Designing a minibinder for a Kribbella effector-binding domain

The surface this binder covers runs across a helix, several strands and the neighbouring loops of an effector-binding domain-containing protein from Kribbella. It is rich in aromatic rings and prolines. The 94-residue minibinder meets it mainly with its own strands and loops, and with its first helix.

Target sequence: MGIEQPQTRTAVVQPTAVRRATLAQAELVNWFAEAYGEVAAYLGLHGLTPKGHPFARYHVRADGRFDVEAGFPIAGRIAGDCSVQPSTLPGGELAVVWYMGPYDQVGKAYATLADWISSQGGEADGEAWEIYYEPPTGDPSHWRTEVVQPYHLVSGDG

Starting binder sequence: DRVKEFIRMDLPSEKVYELIRRIAERLGELESILRPIEEVWILQFGDPENGRVVIVVIKLRDGRIPGVLIATNENDEEIERLAREVKEVVEELR

The two are predicted to dock like this:
């Protein structure tokens, strides 16, 4: 199990095609399972291709429900329909860390990122997410996860 | 018209990692895996710069894997081929 040194990745604003919703916790599994297929179907029908990995953004509300957005990065703004809408991923700084180990211990990577962001004079923007680039092997100690947290630097002249 | 195919199954959730591994081996060109929540896996195959995209969605429910959704921006012949490959993987795991 290991956590690599966090790094920043600078991003430009990224147009996206998404589905979004406000959901109870019990609704999340079915919704996420459907959402990516719906967006992919939209892109296919309109001759569009994703520019990269699928993504999810979510925020847990005070009442326990989730504001969620799921989809794909794309080259430009889509027109959308009643189900799939144009959106963006924010530009700016993304804090990134690689974690190697069992998935149930990934919380240490989130804590490491939070400490690192604070040490940079920054604050997190919304929720982090996890990306897996390889199929899991049989040995969980070797599983690699990328944790990504958008953040911004706090202005010193505030 | 047909860009999505659902493949029913009934595997224990403990087999999810083996299912993922075998699907990835069978389809090739795995680009990324996203796990937006604990119960959902999104596998992306293909090369977006060449316009080919295949998405495989695995959903866990009540300790089981009830099915896999395949979506692609390819044609009906391709989705049928992908469905056959995934069905074969499922049979190997029964």
């Amino acid at each position: 199990m290991g956590i690599e040194q966090p790094q920043t990745r600078t991003a430009v604003v990224q147009p996206t095609a998404v589905r979004r919703a406000t959901l109870a916790q019990a609704e999340l599994v079915n919704w996420f399972a459907e959402a990516y297929g719906e967006v992919a179907a939209y892109l296919g029908l309109h001759g569009l291709t994703p520019k990269g990995h699928p993504f999810a953004r979510y925020h847990v509300r005070a009442d326990g429900r989730f504001d969620v957005e799921a989809g794909f990065p794309i080259a430009g703004r889509i027109a959308g329909d009643c189900s799939v809408q144009p959106s963006t991923l924010p530009g700016g700084e993304l804090a990134v860390v690689w974690y190697m180990g069992p998935y149930d211990q990934v919380g240490k990577a989130y804590a490491t990122l939070a400490d690192w962001i604070s040490s940079q004079g920054g604050e997190a923007d919304g929720e982090a997410w996890e990306i897996y680039y390889e199929p899991p092997t049989g040995d969980p100690s070797h599983w690699r996860t990328e944790v990504v947290q958008p953040y911004h630097l706090v202005s010193g002249d505030g | 018209d047909r860009v999505k195919e659902f493949i029913r199954m009934d595997l224990p959730s403990e087999k999810v990692y083996e299912l993922i591994r075998r699907i990835a081996e069978r389809l090739g060109e795995l680009e990324s895996i996203l796990r937006p929540i604990e119960e959902v896996w999104i596998l992306q195959f293909g090369d977006p710069e060449n316009g080919r995209v295949v998405i495989v969605v695995i959903k866990l429910r009540d300790g089981r894997i009830p099915g896999v959704l395949i979506a692609t921006n390819e044609n009906d012949e391709e989705i049928e081929r992908l469905a056959r490959e995934v069905k074969e993987v499922v049979e190997e795991l029964r």

All structures and binding changes here are computed predictions, with nothing measured in a lab. Each variant is made from and compared with the best design so far, called the incumbent. Substitutions are always in the binder.

What happens when Glu31, in the second strand, is changed to Gln?

Result: Predicted binding is essentially unchanged, and the starting design remains the incumbent. Glu31 only grazes the target's His53 and Tyr133, while Gln31 makes a backbone hydrogen bond to His53. Any side chain could supply that backbone, and the charge seems to matter little here.

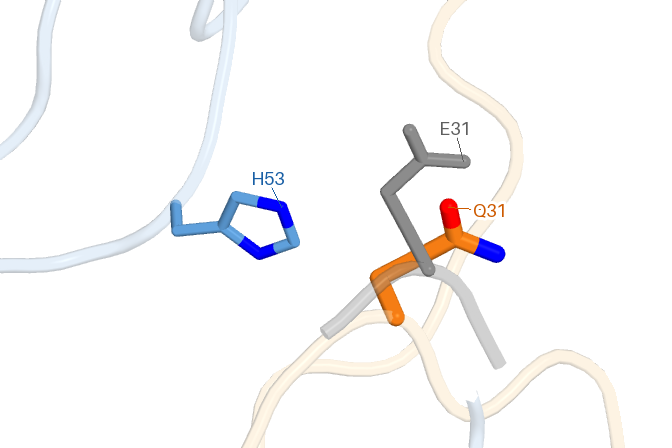
Glu31 to Gln beside the target's His53, with the old side chain gray, the new one orange and target residues blue, as in all close-ups. Throughout, dashed lines are the polar contacts of just the one model drawn; some don't hold up in repeat predictions, and the text doesn't count them.

How does Ile55 to Lys, in the fourth strand, fare?

Result: The substitution is predicted to weaken binding severely and is dropped. Ile55 rests against the target's Phe72, whereas the lysine variant cannot be placed reliably on the target. Burying a charged amine in a nonpolar contact is probably too costly.

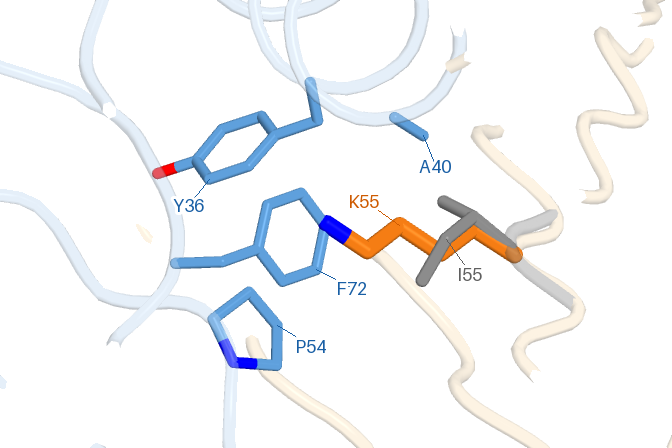
Ile55 to Lys, overlaid on the incumbent's pose, with target Tyr36, Ala40, Pro54 and Phe72.

What does Pro48 to Lys do in the loop between the third and fourth strands?

Result: It is predicted to diminish binding, so proline stays. Pro48 merely brushes the target's Thr49 and Pro50, yet the variant has no dependable binding pose. So light a contact does little to explain the loss.

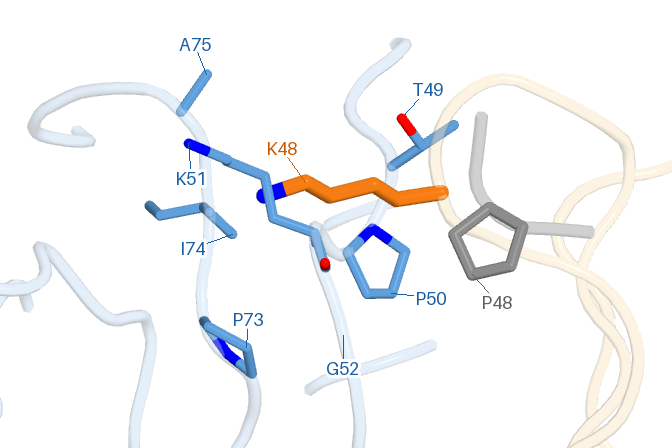
Pro48 to Lys, overlaid on the incumbent's pose, near target Thr49, Pro50, Lys51 and Gly52.

And what of the opposite charge, Pro48 to Asp?

Result: This too is predicted to weaken binding and is set aside. The light touch on target Thr49 and Pro50 again gives way to an uncertain pose. Since both charges lose, the likelier cause is the missing proline ring, which restricts the backbone and may hold the loop in shape.

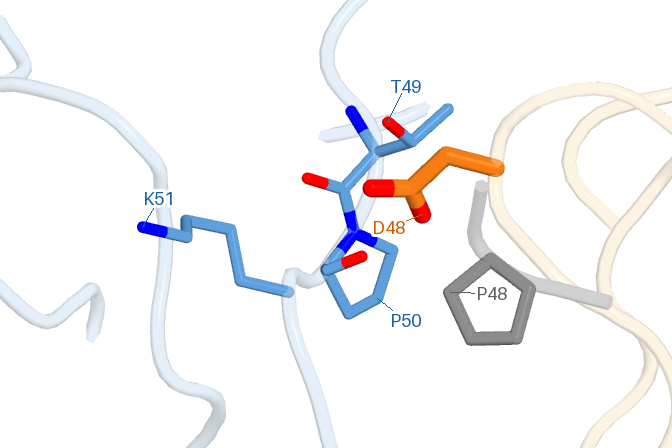
Pro48 to Asp, overlaid on the incumbent's pose, near target Thr49, Pro50 and Lys51.

What follows from Ser32 to Asn in the second strand?

Result: The change is predicted to diminish binding, and the incumbent stands. Ser32 lies against the target's His53 and hydrogen-bonds to it, while the variant's position on the target is unclear. Asparagine can also form hydrogen bonds, but may be too bulky for this spot.

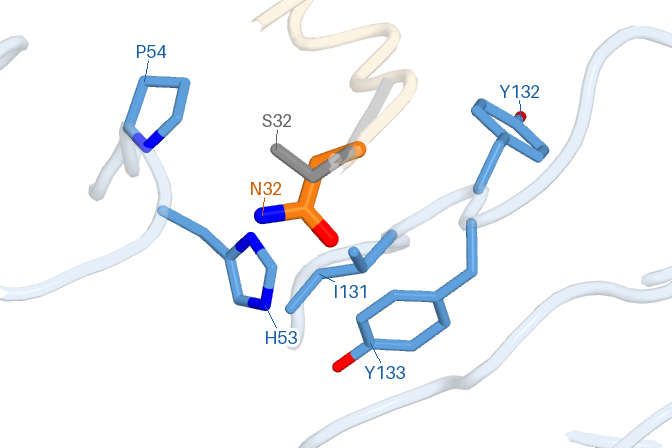
Ser32 to Asn, overlaid on the incumbent's pose, with target His53, Pro54, Ile131, Tyr132 and Tyr133.

What is the effect of Ile79 to Ala in the second helix?

Result: Alanine is predicted to strengthen binding, and this variant becomes the incumbent. Neither side chain keeps contact with the target. Elsewhere, binder Pro48, Glu49 and Val53 gain contacts with target Gly52, Lys51 and Phe72, respectively, while binder Ile20, Pro36 and Trp41 lose theirs with target Pro136, Tyr36 and Tyr132. The smaller residue may let the binder settle differently, but the contacts give no clear reason for the gain.

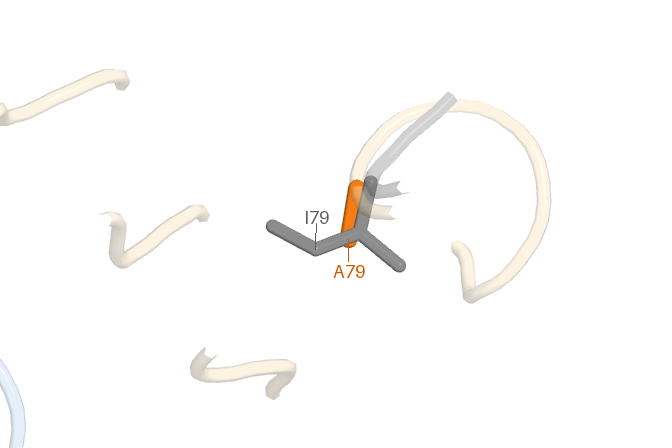
Ile79 to Ala, with no target residue close enough to draw.

How does Ile20 to Glu, in the first helix, compare?

Result: It is predicted to diminish binding sharply and is discarded. Ile20 has no steady target contact in the incumbent, though it touched target Pro136 in the starting design. The variant yields no trustworthy pose. A carboxylate here might disturb the binder's own packing or be repelled by the target's nearby Glu134.

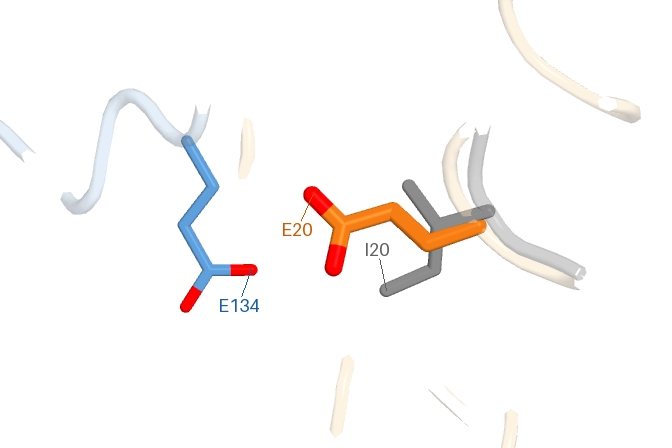
Ile20 to Glu, overlaid on the incumbent's pose, near target Glu134.

What if Pro36 to Met and Glu39 to Arg, both in a loop, accompany Lys59 to Arg in the fourth strand?

Result: Together they are predicted to weaken binding greatly, and none is kept. Pro36 contacts target Phe32 and makes a backbone hydrogen bond to Tyr58, whereas Met36 leans on target Ala56 and Tyr58. Arg39 loses the glutamate's contact with target Val29. Arg59 still touches that valine but gives up the lysine's contact with target Ala33 and hydrogen bond to Asn30. The grip on the target's helix appears to loosen, though no single substitution can be blamed.

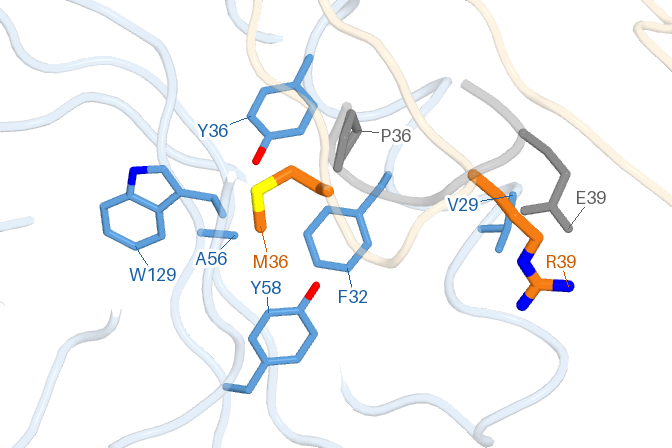
Pro36 to Met and Glu39 to Arg, with target Val29, Phe32, Tyr36, Ala56, Tyr58 and Trp129.

How does Lys59 to Glu fare alongside the loop substitutions Glu29 to Gly and Pro66 to Glu?

Result: The set is predicted to diminish binding heavily, leaving the incumbent in place. Binder positions 29 and 66 have no steady target contact before or after. Glu59 retains target Val29 but loses Ala33 and the hydrogen bond to Asn30, and binder Ser32 loses its hydrogen bond to target His53. Replacing Lys59 is a plausible cause, but losing a proline could also matter.

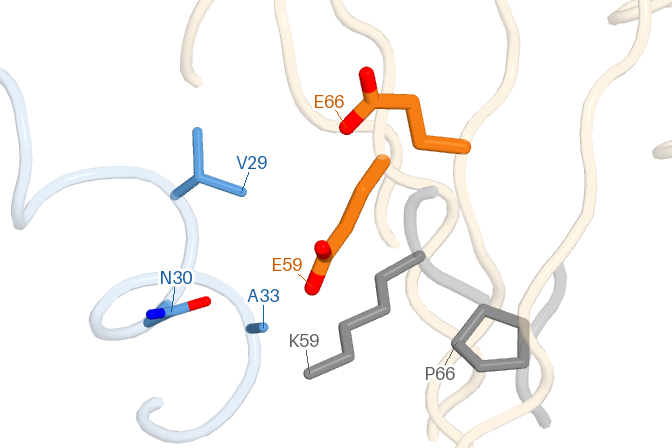
Lys59 to Glu and Pro66 to Glu, with target Val29, Asn30 and Ala33.

What does Arg35 to Glu do in the loop after the second strand?

Result: Reversing this charge is predicted to weaken binding drastically, so arginine stays. Arg35 lies against the target's Tyr103 and Tyr132, and the variant finds no convincing pose. A long, cationic side chain suits aromatic faces, while glutamate probably covers them poorly and brings negative charge near target Glu134.

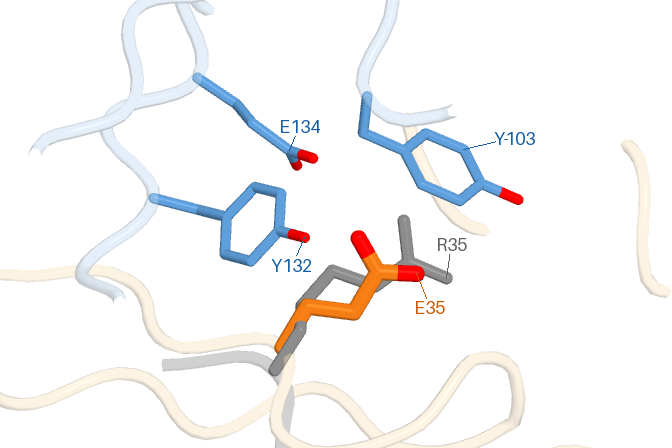
Arg35 to Glu, overlaid on the incumbent's pose, with target Tyr103, Tyr132 and Glu134.

What happens when Glu29 to Gly joins Gln44 to Tyr in the third strand and Val53 to Phe in the fourth?

Result: The combination is predicted to boost binding, and all three substitutions enter the incumbent. Gln44 touches only target Pro54, while Tyr44 also reaches Pro50, Gly52, His53 and Phe72. Val53 contacts target Pro50 and Phe72, whereas Phe53 spans Ala40, Leu43, Thr49 and Pro50. Binder position 29 remains without steady contact. The broad rings plausibly cover more nonpolar surface, but the credit cannot be divided among the substitutions.

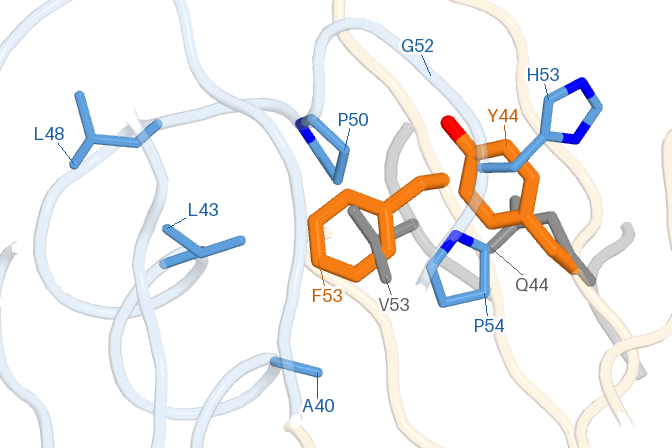
Val53 to Phe and Gln44 to Tyr, with target Ala40, Leu43, Leu48, Pro50, Gly52, His53 and Pro54.

What comes of combining Pro36 to Asn, Tyr44 to Glu and Lys59 to Leu?

Result: These are predicted to diminish binding steeply, and all are dropped. In the incumbent, Pro36 sits against target Phe32 and Tyr36, Tyr44 covers the target loop around Pro54, and Lys59 hydrogen-bonds to target Asn30. No reliable pose remains to compare. Asparagine and glutamate are more polar than what they replace, and leucine cannot make that hydrogen bond, so any of them could contribute.

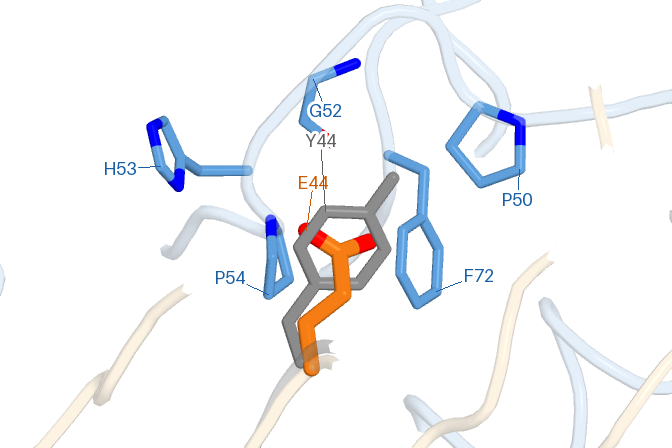
Tyr44 to Glu, overlaid on the incumbent's pose, with target Pro50, Gly52, His53, Pro54 and Phe72.

How does Val40 to Leu, in the third strand, perform?

Result: Leucine is predicted to weaken binding and is not adopted. Both side chains contact target Val29, Phe32 and Ala33, but binder Lys59 now loses touch with Ala33. The extra length may crowd a site that valine already fills, and leucine is also less suited to strands.

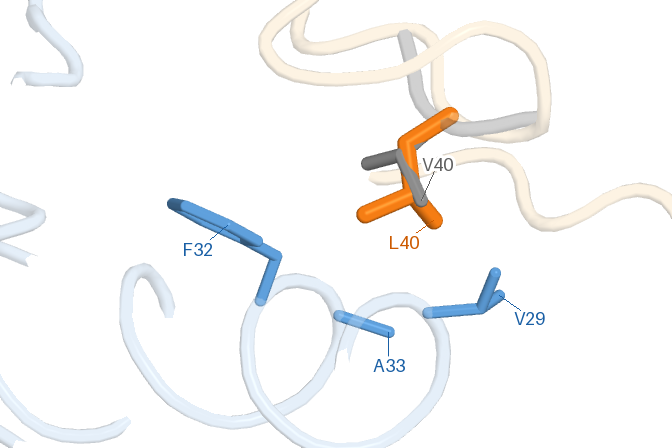
Val40 to Leu against target Val29, Phe32 and Ala33.

What about Ser32 to Asp?

Result: It is predicted to diminish binding markedly, so serine stays. Asp32 keeps the contact and hydrogen bond with target His53 and adds a contact with Ile131, so the contacts alone do not explain the loss. Taken with the asparagine variant, this suggests a cramped site where a partly buried charge adds a further cost.

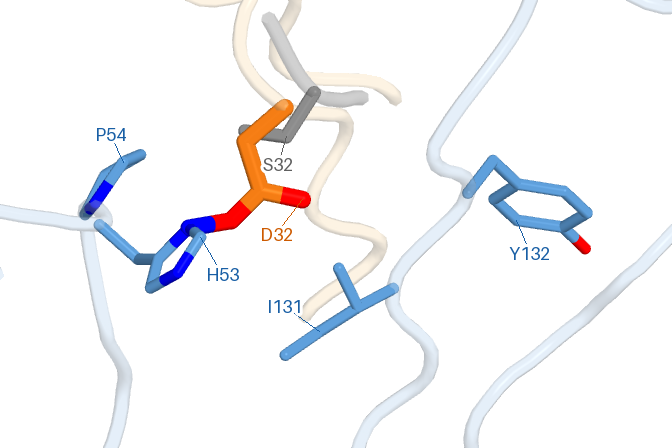
Ser32 to Asp, with target His53, Pro54, Ile131 and Tyr132.

What does the loop substitution Glu39 to Phe do?

Result: Predicted binding holds about level, and the incumbent is retained. Phenylalanine touches target Val29 just as glutamate does, while binder Val40 loses contact with target Phe32. The ring finds no new partner, which may be why its greater hydrophobicity earns nothing.

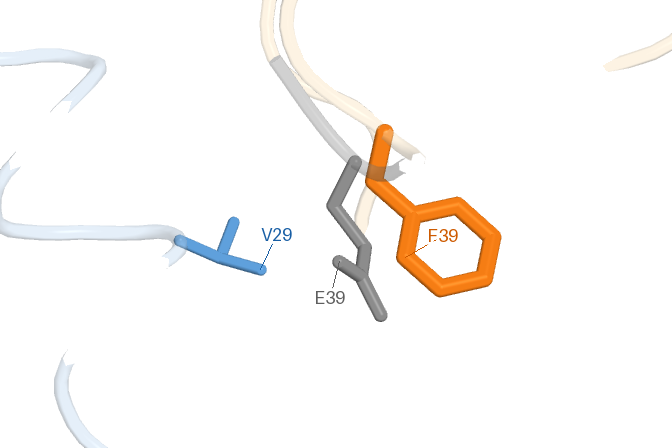
Glu39 to Phe beside target Val29.

What is the effect of Ile42 to Val in the third strand?

Result: Valine is predicted to strengthen binding, and the variant takes over as incumbent. Both residues rest on target Tyr36, and binder Tyr17 gains a contact with target Trp143. Trimming one carbon while keeping the branched shape may let the sheet sit more snugly, though the local contacts do not show this.

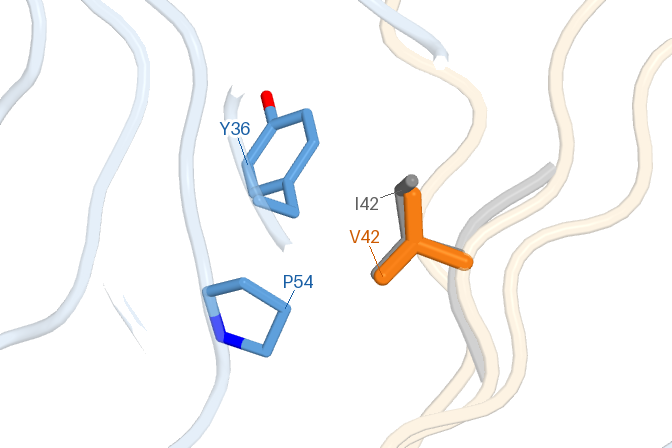
Ile42 to Val, with target Tyr36 and Pro54.

This last incumbent is the best design overall, carrying Glu29 to Gly, Ile42 to Val, Gln44 to Tyr, Val53 to Phe and Ile79 to Ala. Its interface is modelled with confidence, and it is predicted to bind far more strongly than the starting design.

Final binder sequence: DRVKEFIRMDLPSEKVYELIRRIAERLGGLESILRPIEEVWVLYFGDPENGRFVIVVIKLRDGRIPGVLIATNENDEEAERLAREVKEVVEELR

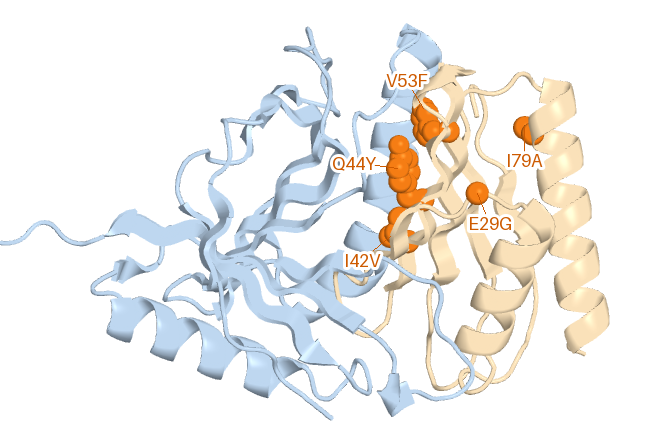
The final complex, with the target pale blue, the binder pale orange and side chains that differ from the start shown as orange spheres.

For this target, the predictions favor a largely nonpolar binder face with closely matched side chains. Binder Leu34, Pro36, Ile37, Val40, Val42 and Ile55 cover the target's helix around Phe32 and Tyr36, with valine preferred to leucine at 40 and to isoleucine at 42. Aromatic rings at binder positions 44 and 53, favored as part of a joint change, cover the target loop from Thr49 to Pro54. Binder Ile33 pairs its backbone with target Tyr132, and the first helix meets target Pro135, Pro136 and Trp143.

Among polar positions, the predictions favor a small serine at 32 beside target His53 and arginine at 35 against the target's tyrosines. Binder Lys4 forms a salt bridge with target Glu38, and Lys59, only ever replaced in combinations, hydrogen-bonds to target Asn30. Away from direct contact, alanine is preferred to isoleucine at binder position 79, and positions 31 and 39 show some tolerance. The predictions argue against lysine at 55, acidic residues at 20, 32 and 35, extra bulk at 32 and 40, and trading Pro48 for either charge.